# Tuning a minibinder against an ester cyclase

The target is an ester cyclase from Natrialbaceae.

Target sequence: MITTPEENKEIVRKFPEEVISEQNIDLIDEIATEDVIDHHDTFGKTQGREALKETTEYLYEAFSGPSATVKDVVAESNRVAIRWSSRGIHEGEFMGFEPTGKAYVIEVTMFARMKDGKIAERWVLSDTLGMLQQFGVIEQPNS

Starting binder: SEEEELLIILQARYITYLHKKRYKKTEPGFREDLENALIELFKDYDIDDEFKDEIFEDMRERLKK

Predicted complex (target, then binder):
Amino acid sequence: MITTPEENKEIVRKFPEEVISEQNIDLIDEIATEDVIDHHDTFGKTQGREALKETTEYLYEAFSGPSATVKDVVAESNRVAIRWSSRGIHEGEFMGFEPTGKAYVIEVTMFARMKDGKIAERWVLSDTLGMLQQFGVIEQPNS
Amino acid sequence: SEEEELLIILQARYITYLHKKRYKKTEPGFREDLENALIELFKDYDIDDEFKDEIFEDMRERLKK
């Protein structure tokens, strides 16, 4: 099945808007291929829909009130680039850091390769270092 | 850089988290299997033995929980 670039935008938007913002983990089965490859700056490379669910559920446990707002989406052929703002509260353990109760606002980018109307491969930069700086658990970078 | 090193530590912490979630610390081979998983991570990066030791020490701290 070949989806148009506009259809691909709609599919990819579901990750921030529904998987993240509505904590709809089961939607991953509808929008990602079984063997999806995830290149994530925080988690490294993982493969498989179940691994993608694991990284996503890890974030659900670390943060309360996750909210992602899509800022820009472009697509051509079977590629989609999307940028969103993510917000939440640090109320669970995250990457060895105890909860701080502090809010975060970060910008996330994802580049996706689509296959058969699903995400087959994605590259994510999630600004995790910026998030940790906002929690005050690591020092801020010098300019 | 320090930022690149921190990202590697975070990936190692996630690997440790998954290992703890899947296995009990008292199971035979627990530590060895986790250490092997971290060694596989190291293959993706150009890091020296001192930094590898830091990652193993950080892993040991995470296991105390």

The structures here are computed rather than measured, so read every effect on binding as a prediction.

## 1. L18R and R62F

Is the binder predicted to bind better or worse after L18R and R62F? Better, and this variant becomes the parent sequence.

On the binder's first helix, L18 only grazes target E54, whereas arginine forms a salt bridge with that acid. On the third helix, F62 trades a hydrogen bond to the target's G96 backbone for packing against that glycine, and binder K65 now bonds to the backbone instead. Binder Y14 also gains a hydrogen bond to target T55. Either replacement could be responsible for the improvement.

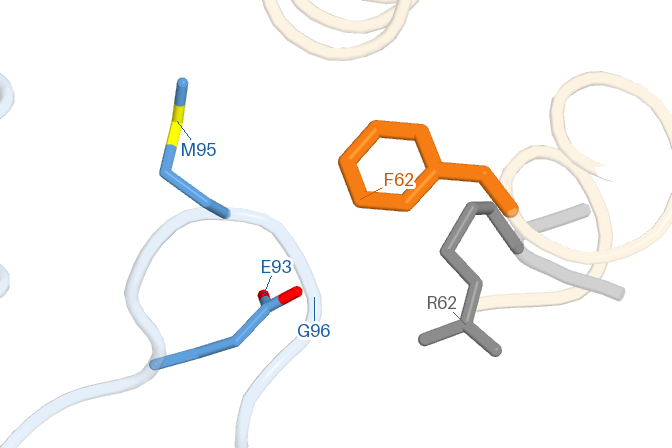
R62F beside target E93, M95 and G96, with the old side chain gray, the new one orange and target residues blue. Each close-up shows one of several predicted models, with close polar atoms joined by dashes; a bond that most other predictions lack is treated as absent in the text.

## 2. L6H and L10M

Is the L6H, L10M variant a stronger predicted binder than the parent sequence? No, much weaker.

Both positions lie on the first helix. H6 keeps leucine's contact with target L129 but loses I138, and the binder's K65 hydrogen bond disappears. M10 retains target T42 and M95 and reaches T128 and L129 as well. A polar histidine may suit this greasy patch poorly, and methionine's extra reach does not rescue the pair.

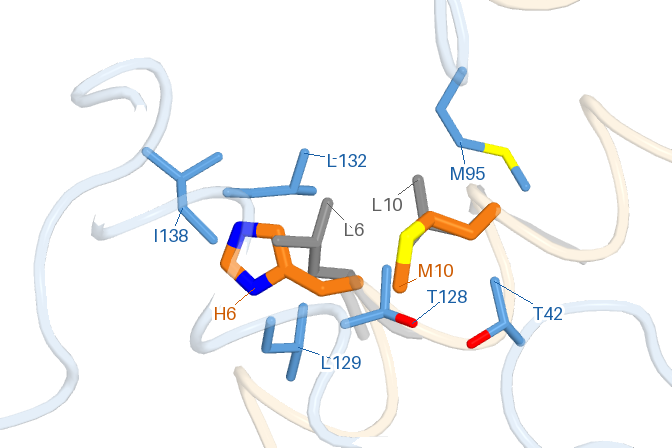
L10M and L6H near target T42, M95, L129 and I138.

## 3. R18L and R22E

Plainly put, do R18L and R22E help or harm predicted binding? They harm it.

Both binder arginines form salt bridges with target E54. Leucine merely brushes that residue, and glutamate finds no lasting partner. Binder Y14 also loses its hydrogen bond to target T55. The likely lesson is that E54 favors a positive charge nearby.

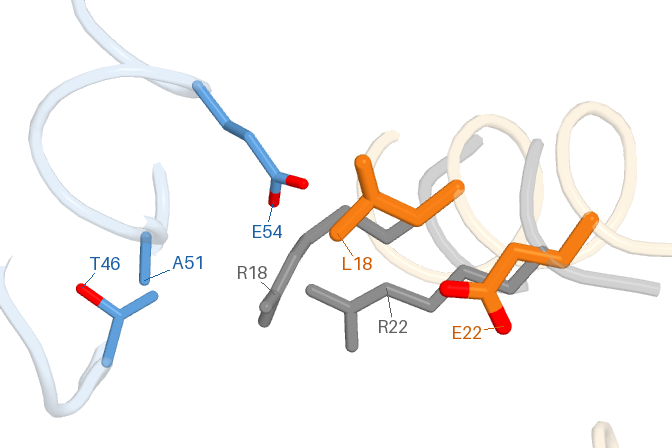
R18L and R22E near target T46, A51 and E54.

## 4. L7N and L38V

Do L7N and L38V improve the modeled fit to the target? Yes, predicted binding improves, and both enter the parent sequence.

Binder L7 leans on target L129, while N7 lies against D41, a plausible neighbor for a polar amide. Position 38, on the second helix, has no consistent target contact with either side chain. The gain comes even though binder L6 loses target I138 and binder E3 now sits near the similarly charged target D127, so the contacts explain it only partly.

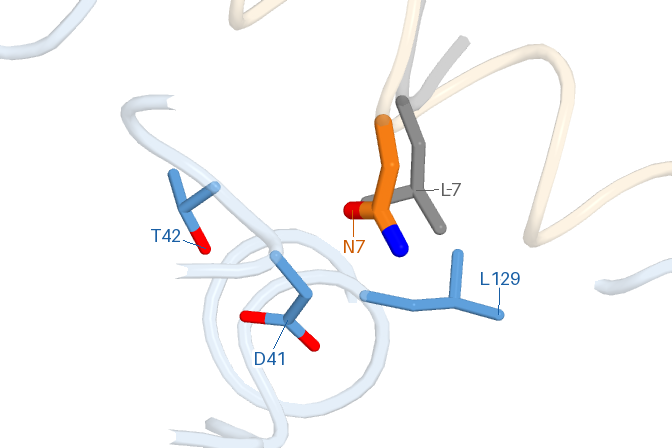
L7N near target D41, T42 and L129.

## 5. R13K and K21Q

Could R13K and K21Q boost affinity for the target? No, they are predicted to reduce it sharply.

Binder R13 rests on target M95 and hydrogen-bonds to its backbone. Lysine keeps the charge and packing but loses the bond, perhaps because it lacks arginine's longer, forked tip. Neutral Q21 gives up a salt bridge to target E54, although binder R22 forms one instead. Binder Y14 also loses its bond to the target's T55 backbone.

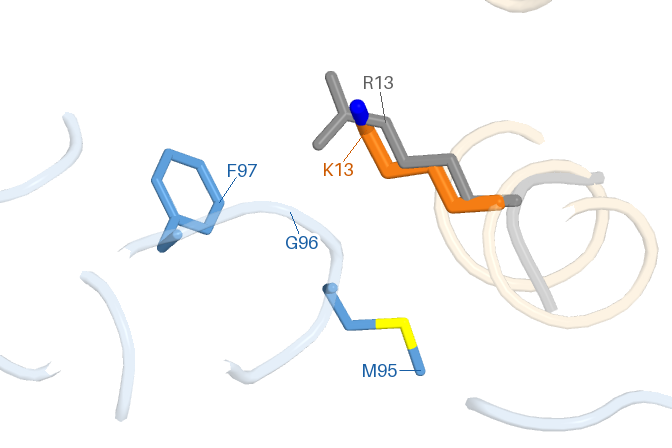
R13K beside target M95, G96 and F97.

## 6. E2D, N7E, R18M and F62E

Before you order E2D, N7E, R18M and F62E, would you expect them to hurt binding? Yes, predicted binding suffers.

M18 still packs on target E54 but cannot pair with its charge, a role binder R22 takes over. E62 abandons target M95 and G96 and sits near acidic E93. E7 loses target D41, and D2 loses a faint touch on P141. Adding negative charge opposite an acidic surface probably contributes.

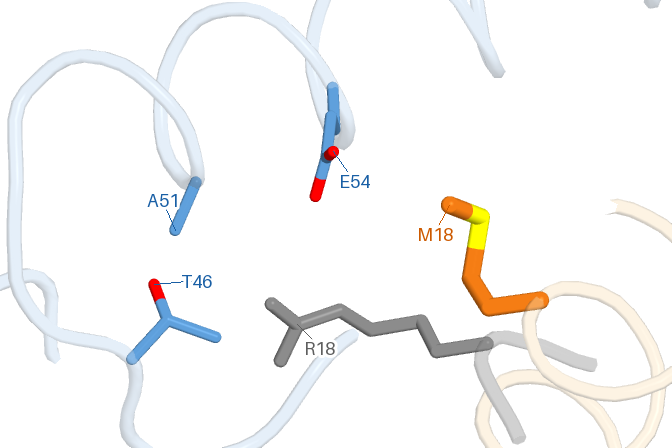
R18M near target T46, A51 and E54.

## 7. Q11H and F62N

Would the modeled binding be better or worse after Q11H and F62N? Worse, apparently.

Binder Q11 nestles against target D41, F43 and G44, bonding to the D41 backbone while its own backbone bonds to that of T42. Histidine keeps F43 and G44 but replaces those bonds with a link to the F43 backbone. Small, polar N62 hardly reaches target G96 and loses M95. Both losses could matter.

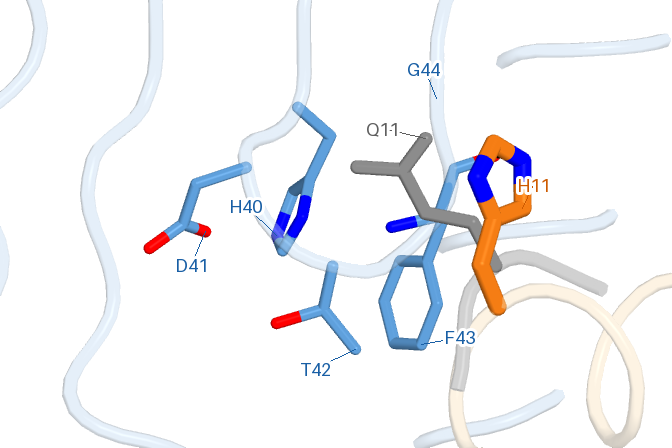
Q11H beside target H40, D41, T42, F43 and G44.

## 8. Q11H and R13V

Does Q11H with R13V make a stronger predicted binder than the parent sequence? No, a far weaker one.

No reliable bound arrangement emerges, so the new contacts are unknown. Valine's side chain cannot reproduce R13's hydrogen bond to the target's M95 backbone. Since H11 still allows a bound model in step 7, suspicion falls on R13V, or on disturbing both positions together.

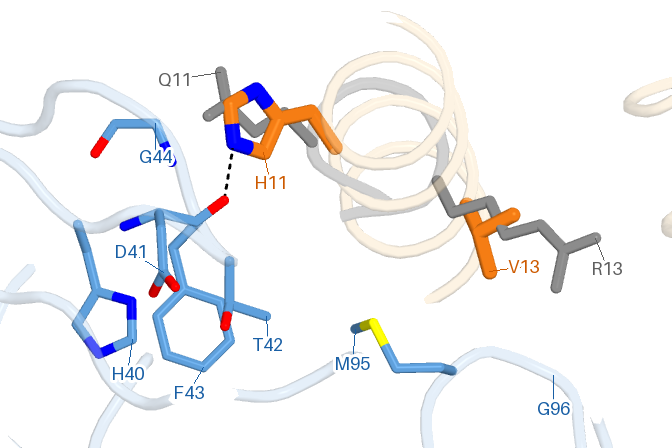
Q11H and R13V near target D41, F43 and M95.

## 9. E2Q, E3Y, Q11L and R13W

Do E2Q, E3Y, Q11L and R13W help or harm binding in the model? They harm it greatly.

The binder cannot be placed with confidence. In the parent sequence, E2 skims target P141 and E3 touches L129, while Q11 and R13 bond to the target's backbone. Leucine has no polar group and tryptophan has a very different shape from arginine, so losing those bonds is a plausible cause.

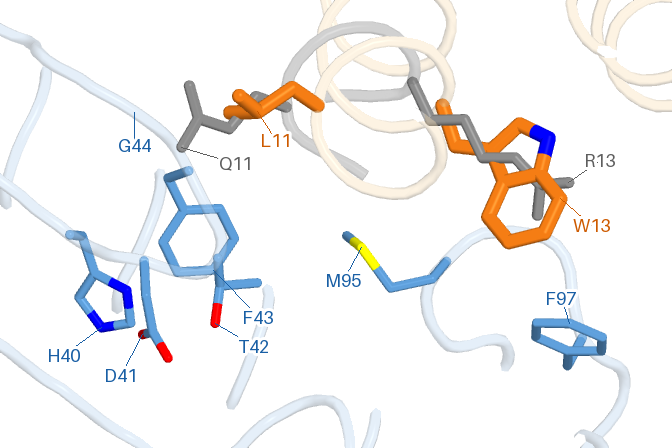
Q11L and R13W near target D41, F43, M95 and F97.

## 10. E3I and Y14L

Do E3I and Y14L make the surfaces more complementary? No, predicted binding worsens severely, and the placement becomes uncertain.

Binder Y14 packs among target F43, T55, Y58 and M95 and hydrogen-bonds to both the side chain and backbone of T55. Leucine offers neither the ring nor the hydroxyl. That probably outweighs any relief from removing binder E3's charge near target D127.

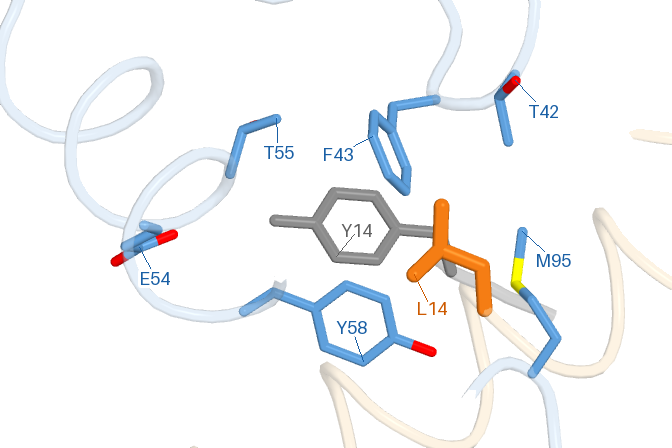
Y14L among target F43, T55, Y58 and M95.

## 11. E2R and L10M

Might E2R and L10M raise affinity? No, the prediction is that they lower it.

R2 loses glutamate's slight contact with target P141. M10 keeps target M95 but lets go of T42. Methionine here makes different contacts than in step 2, yet both variants fall behind. Branched leucine may fit better than a flexible chain, though L10M is never tested alone.

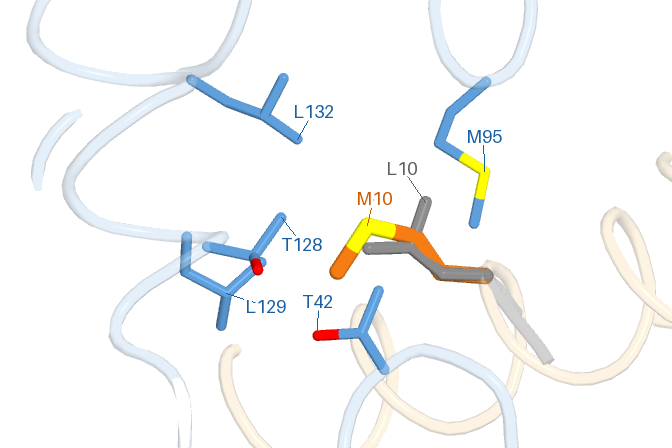
L10M near target T42, M95, T128 and L132.

## 12. E3N and F62Y

If E3N and F62Y go on the order sheet, should you expect a cost? Yes, predicted binding declines.

N3 keeps target L129 and removes the like-charge pairing with D127, which sounds helpful. Y62, however, keeps target G96 while losing M95. The added hydroxyl may shift the ring away from that nonpolar contact.

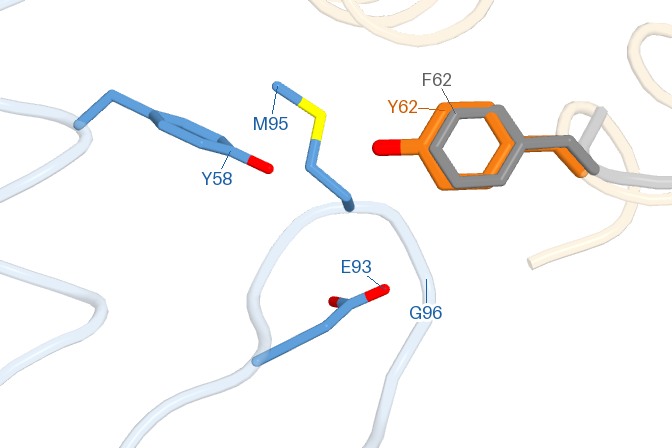
F62Y near target Y58, E93, M95 and G96.

## 13. E3Y, Q11D, R18T and F62W

Is binding predicted to be better or worse after E3Y, Q11D, R18T and F62W? Far worse, with no dependable model of the complex.

Aspartate shortens binder position 11 and puts a negative charge where glutamine meets target D41. Threonine cannot keep R18's salt bridge to target E54. Y3 and W62 add bulk at positions that touch target L129 and M95, respectively. Blame cannot be divided among them.

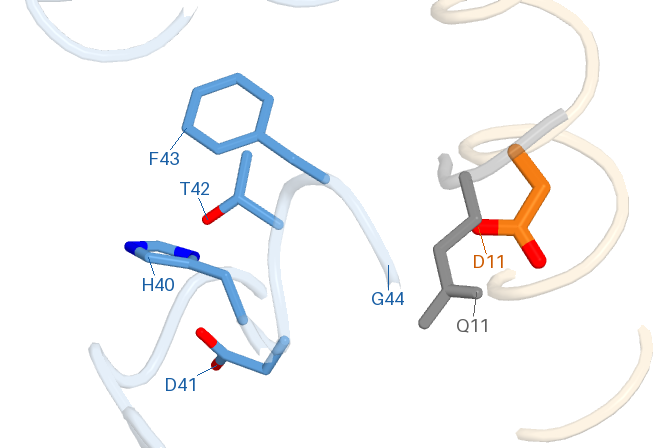
Q11D beside target D41, T42, F43 and G44.

## 14. E2M, L6V, L10D and Y17Q

Is a variant with E2M, L6V, L10D and Y17Q expected to outbind the parent sequence? No, it falls far behind and has no trustworthy docked position.

The likeliest problem is D10, which introduces charge where leucine packs on target T42 and M95. Q17 removes a ring that lies against target Y58, and V6 shortens the side chain meeting L129 and L132. M2 alters only a marginal contact.

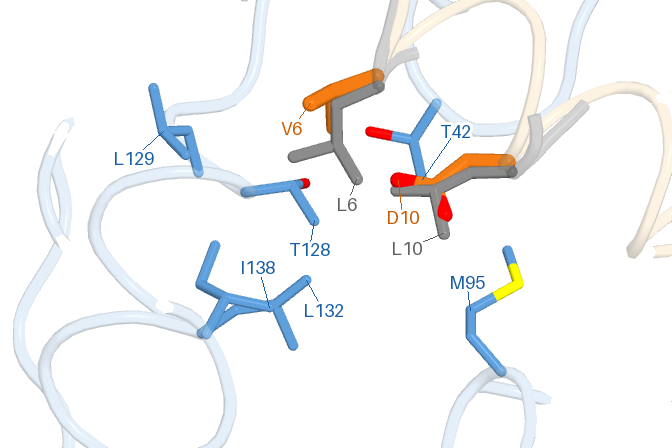
L10D and L6V, with the variant laid onto the earlier design's pose, near target T42, M95, L129 and L132.

## 15. E2L, Y17I, F42L and K65R

Do E2L, Y17I, F42L and K65R help or harm predicted binding? They help, and all are carried into the parent sequence.

L2 settles onto target P141, which glutamate only skims. I17 keeps tyrosine's contact with target Y58 and adds M95. R65, at the binder's end, preserves the hydrogen bond to the target's G96 backbone, and binder position 42 on the second helix still makes no stable contact. The added nonpolar packing is a reasonable explanation, although no replacement is isolated.

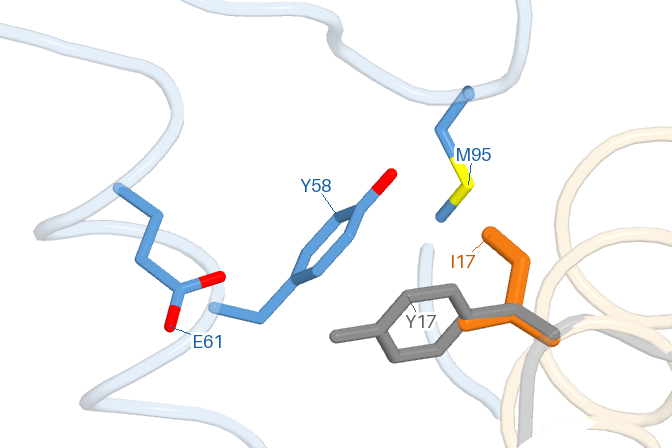
Y17I near target Y58, E61 and M95.

## 16. N7K, R13I, Y14T and R18Q

Do N7K, R13I, Y14T and R18Q improve the fit? No, predicted binding drops steeply, leaving no credible bound structure.

Lysine might look attractive opposite target D41, where N7 packs. But I13 cannot make arginine's bond to the target's M95 backbone, T14 lacks the ring that lies among target F43, T55 and Y58, and Q18 has no charge for target E54. These combined losses could hide any benefit.

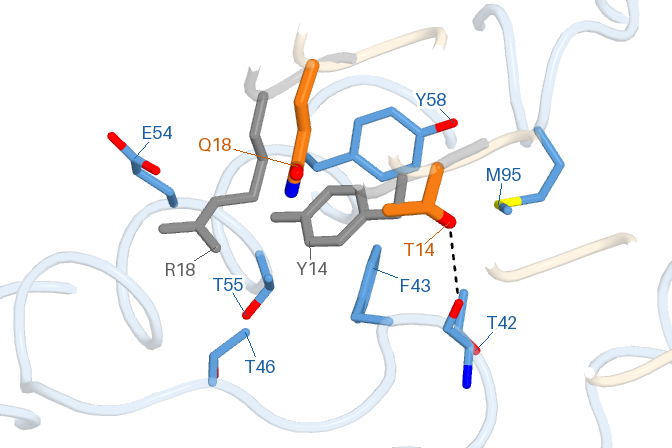
Y14T and R18Q near target F43, E54, T55 and Y58.

## 17. L6V and I39K

Could L6V and I39K strengthen binding? No, predicted binding stays about level, and the parent sequence is kept.

V6 exchanges leucine's contacts with target L129 and L132 for I138, so it remains on a hydrophobic surface. Binder position 39, on the second helix, has no regular target partner before or after. This tolerance suggests that L6V is not the main problem in step 14.

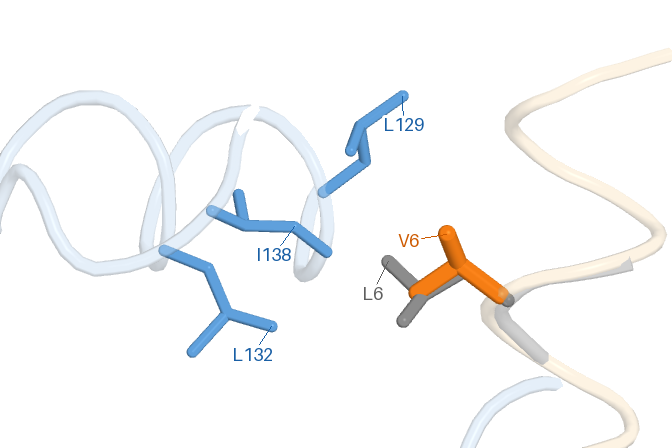
L6V near target L129, L132 and I138.

## 18. L6P and K21L

Would ordering L6P and K21L mean giving up predicted affinity? Yes, a great deal, and the binder's position is no longer well defined.

Proline lacks the backbone NH used in helical hydrogen bonding, so it may distort the helix where L6 meets target L129 and L132. L21 removes a charge near target E54, though K21 now only brushes E54 and Y58. Proline is the stronger suspect.

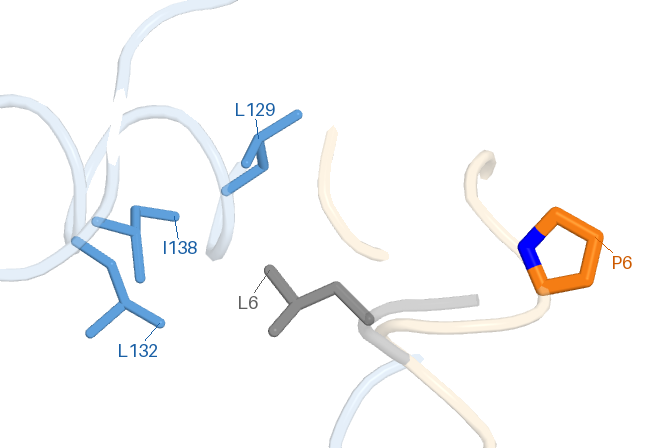
L6P, with the variant laid onto the earlier design's pose, near target L129, L132 and I138.

## 19. Q11L and K21E

Should the binder bind better or worse after Q11L and K21E? Much worse, according to the prediction, which yields no convincing complex.

Leucine cannot make glutamine's side-chain bond to the target's D41 backbone. E21 reverses a lightly engaged positive charge near target E54 and may repel it. Either could contribute, and every variant that replaces Q11 fares worse than its parent sequence.

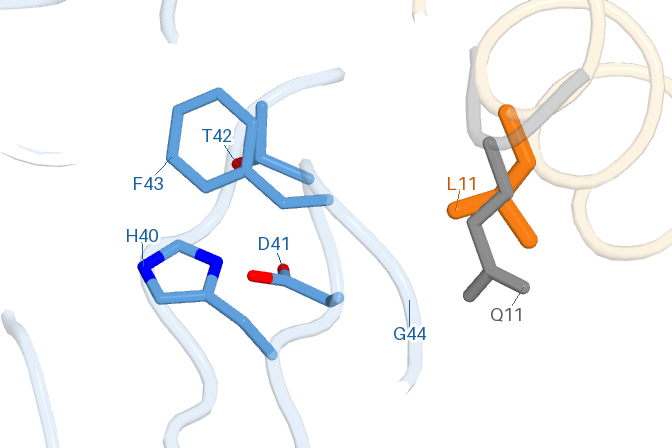
Q11L beside target D41, T42, F43 and G44.

## What the predictions favor

The best design comes from step 15 and carries E2L, L7N, Y17I, L18R, L38V, F42L, R62F and K65R. It is predicted to bind far better than the starting binder, with a confidently modeled interface.

Final binder: SLEEELNIILQARYITIRHKKRYKKTEPGFREDLENAVIELLKDYDIDDEFKDEIFEDMREFLKR

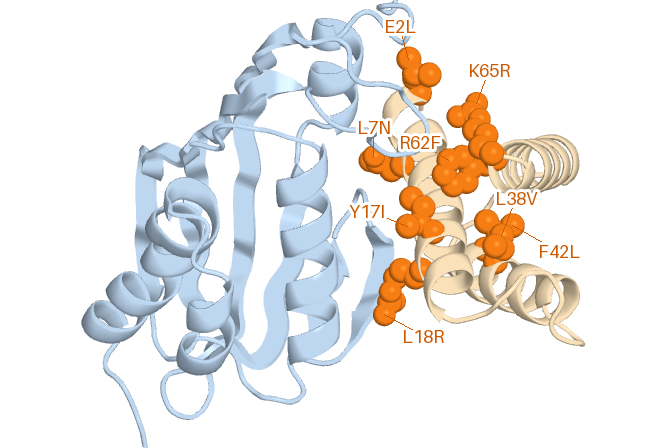
The whole final complex, with the target pale blue, the binder pale orange and side chains that differ from the start as orange spheres.

Since the replacements come in groups, preferences at individual positions remain inferences. The predictions favor a first helix that offers glutamine at 11 to the target's D41–G44 stretch, arginine at 13 to the M95 backbone, tyrosine at 14 to F43, T55 and Y58, and arginine at 18 to E54. Asparagine at 7 suits target D41.

Around these, they favor nonpolar packing: binder L2 on target P141, leucine or valine at 6 on the L129, L132 and I138 patch, and binder L10, I17 and F62 around target M95. Arginine or lysine at 65 supplies a hydrogen bond to the target's G96 backbone.

They disfavor proline in the first helix, polar residues at binder positions 6, 10 and 62, new acids facing target D41, E54 or E93, and replacing binder Q11, R13 or Y14, even with a side chain that looks similar.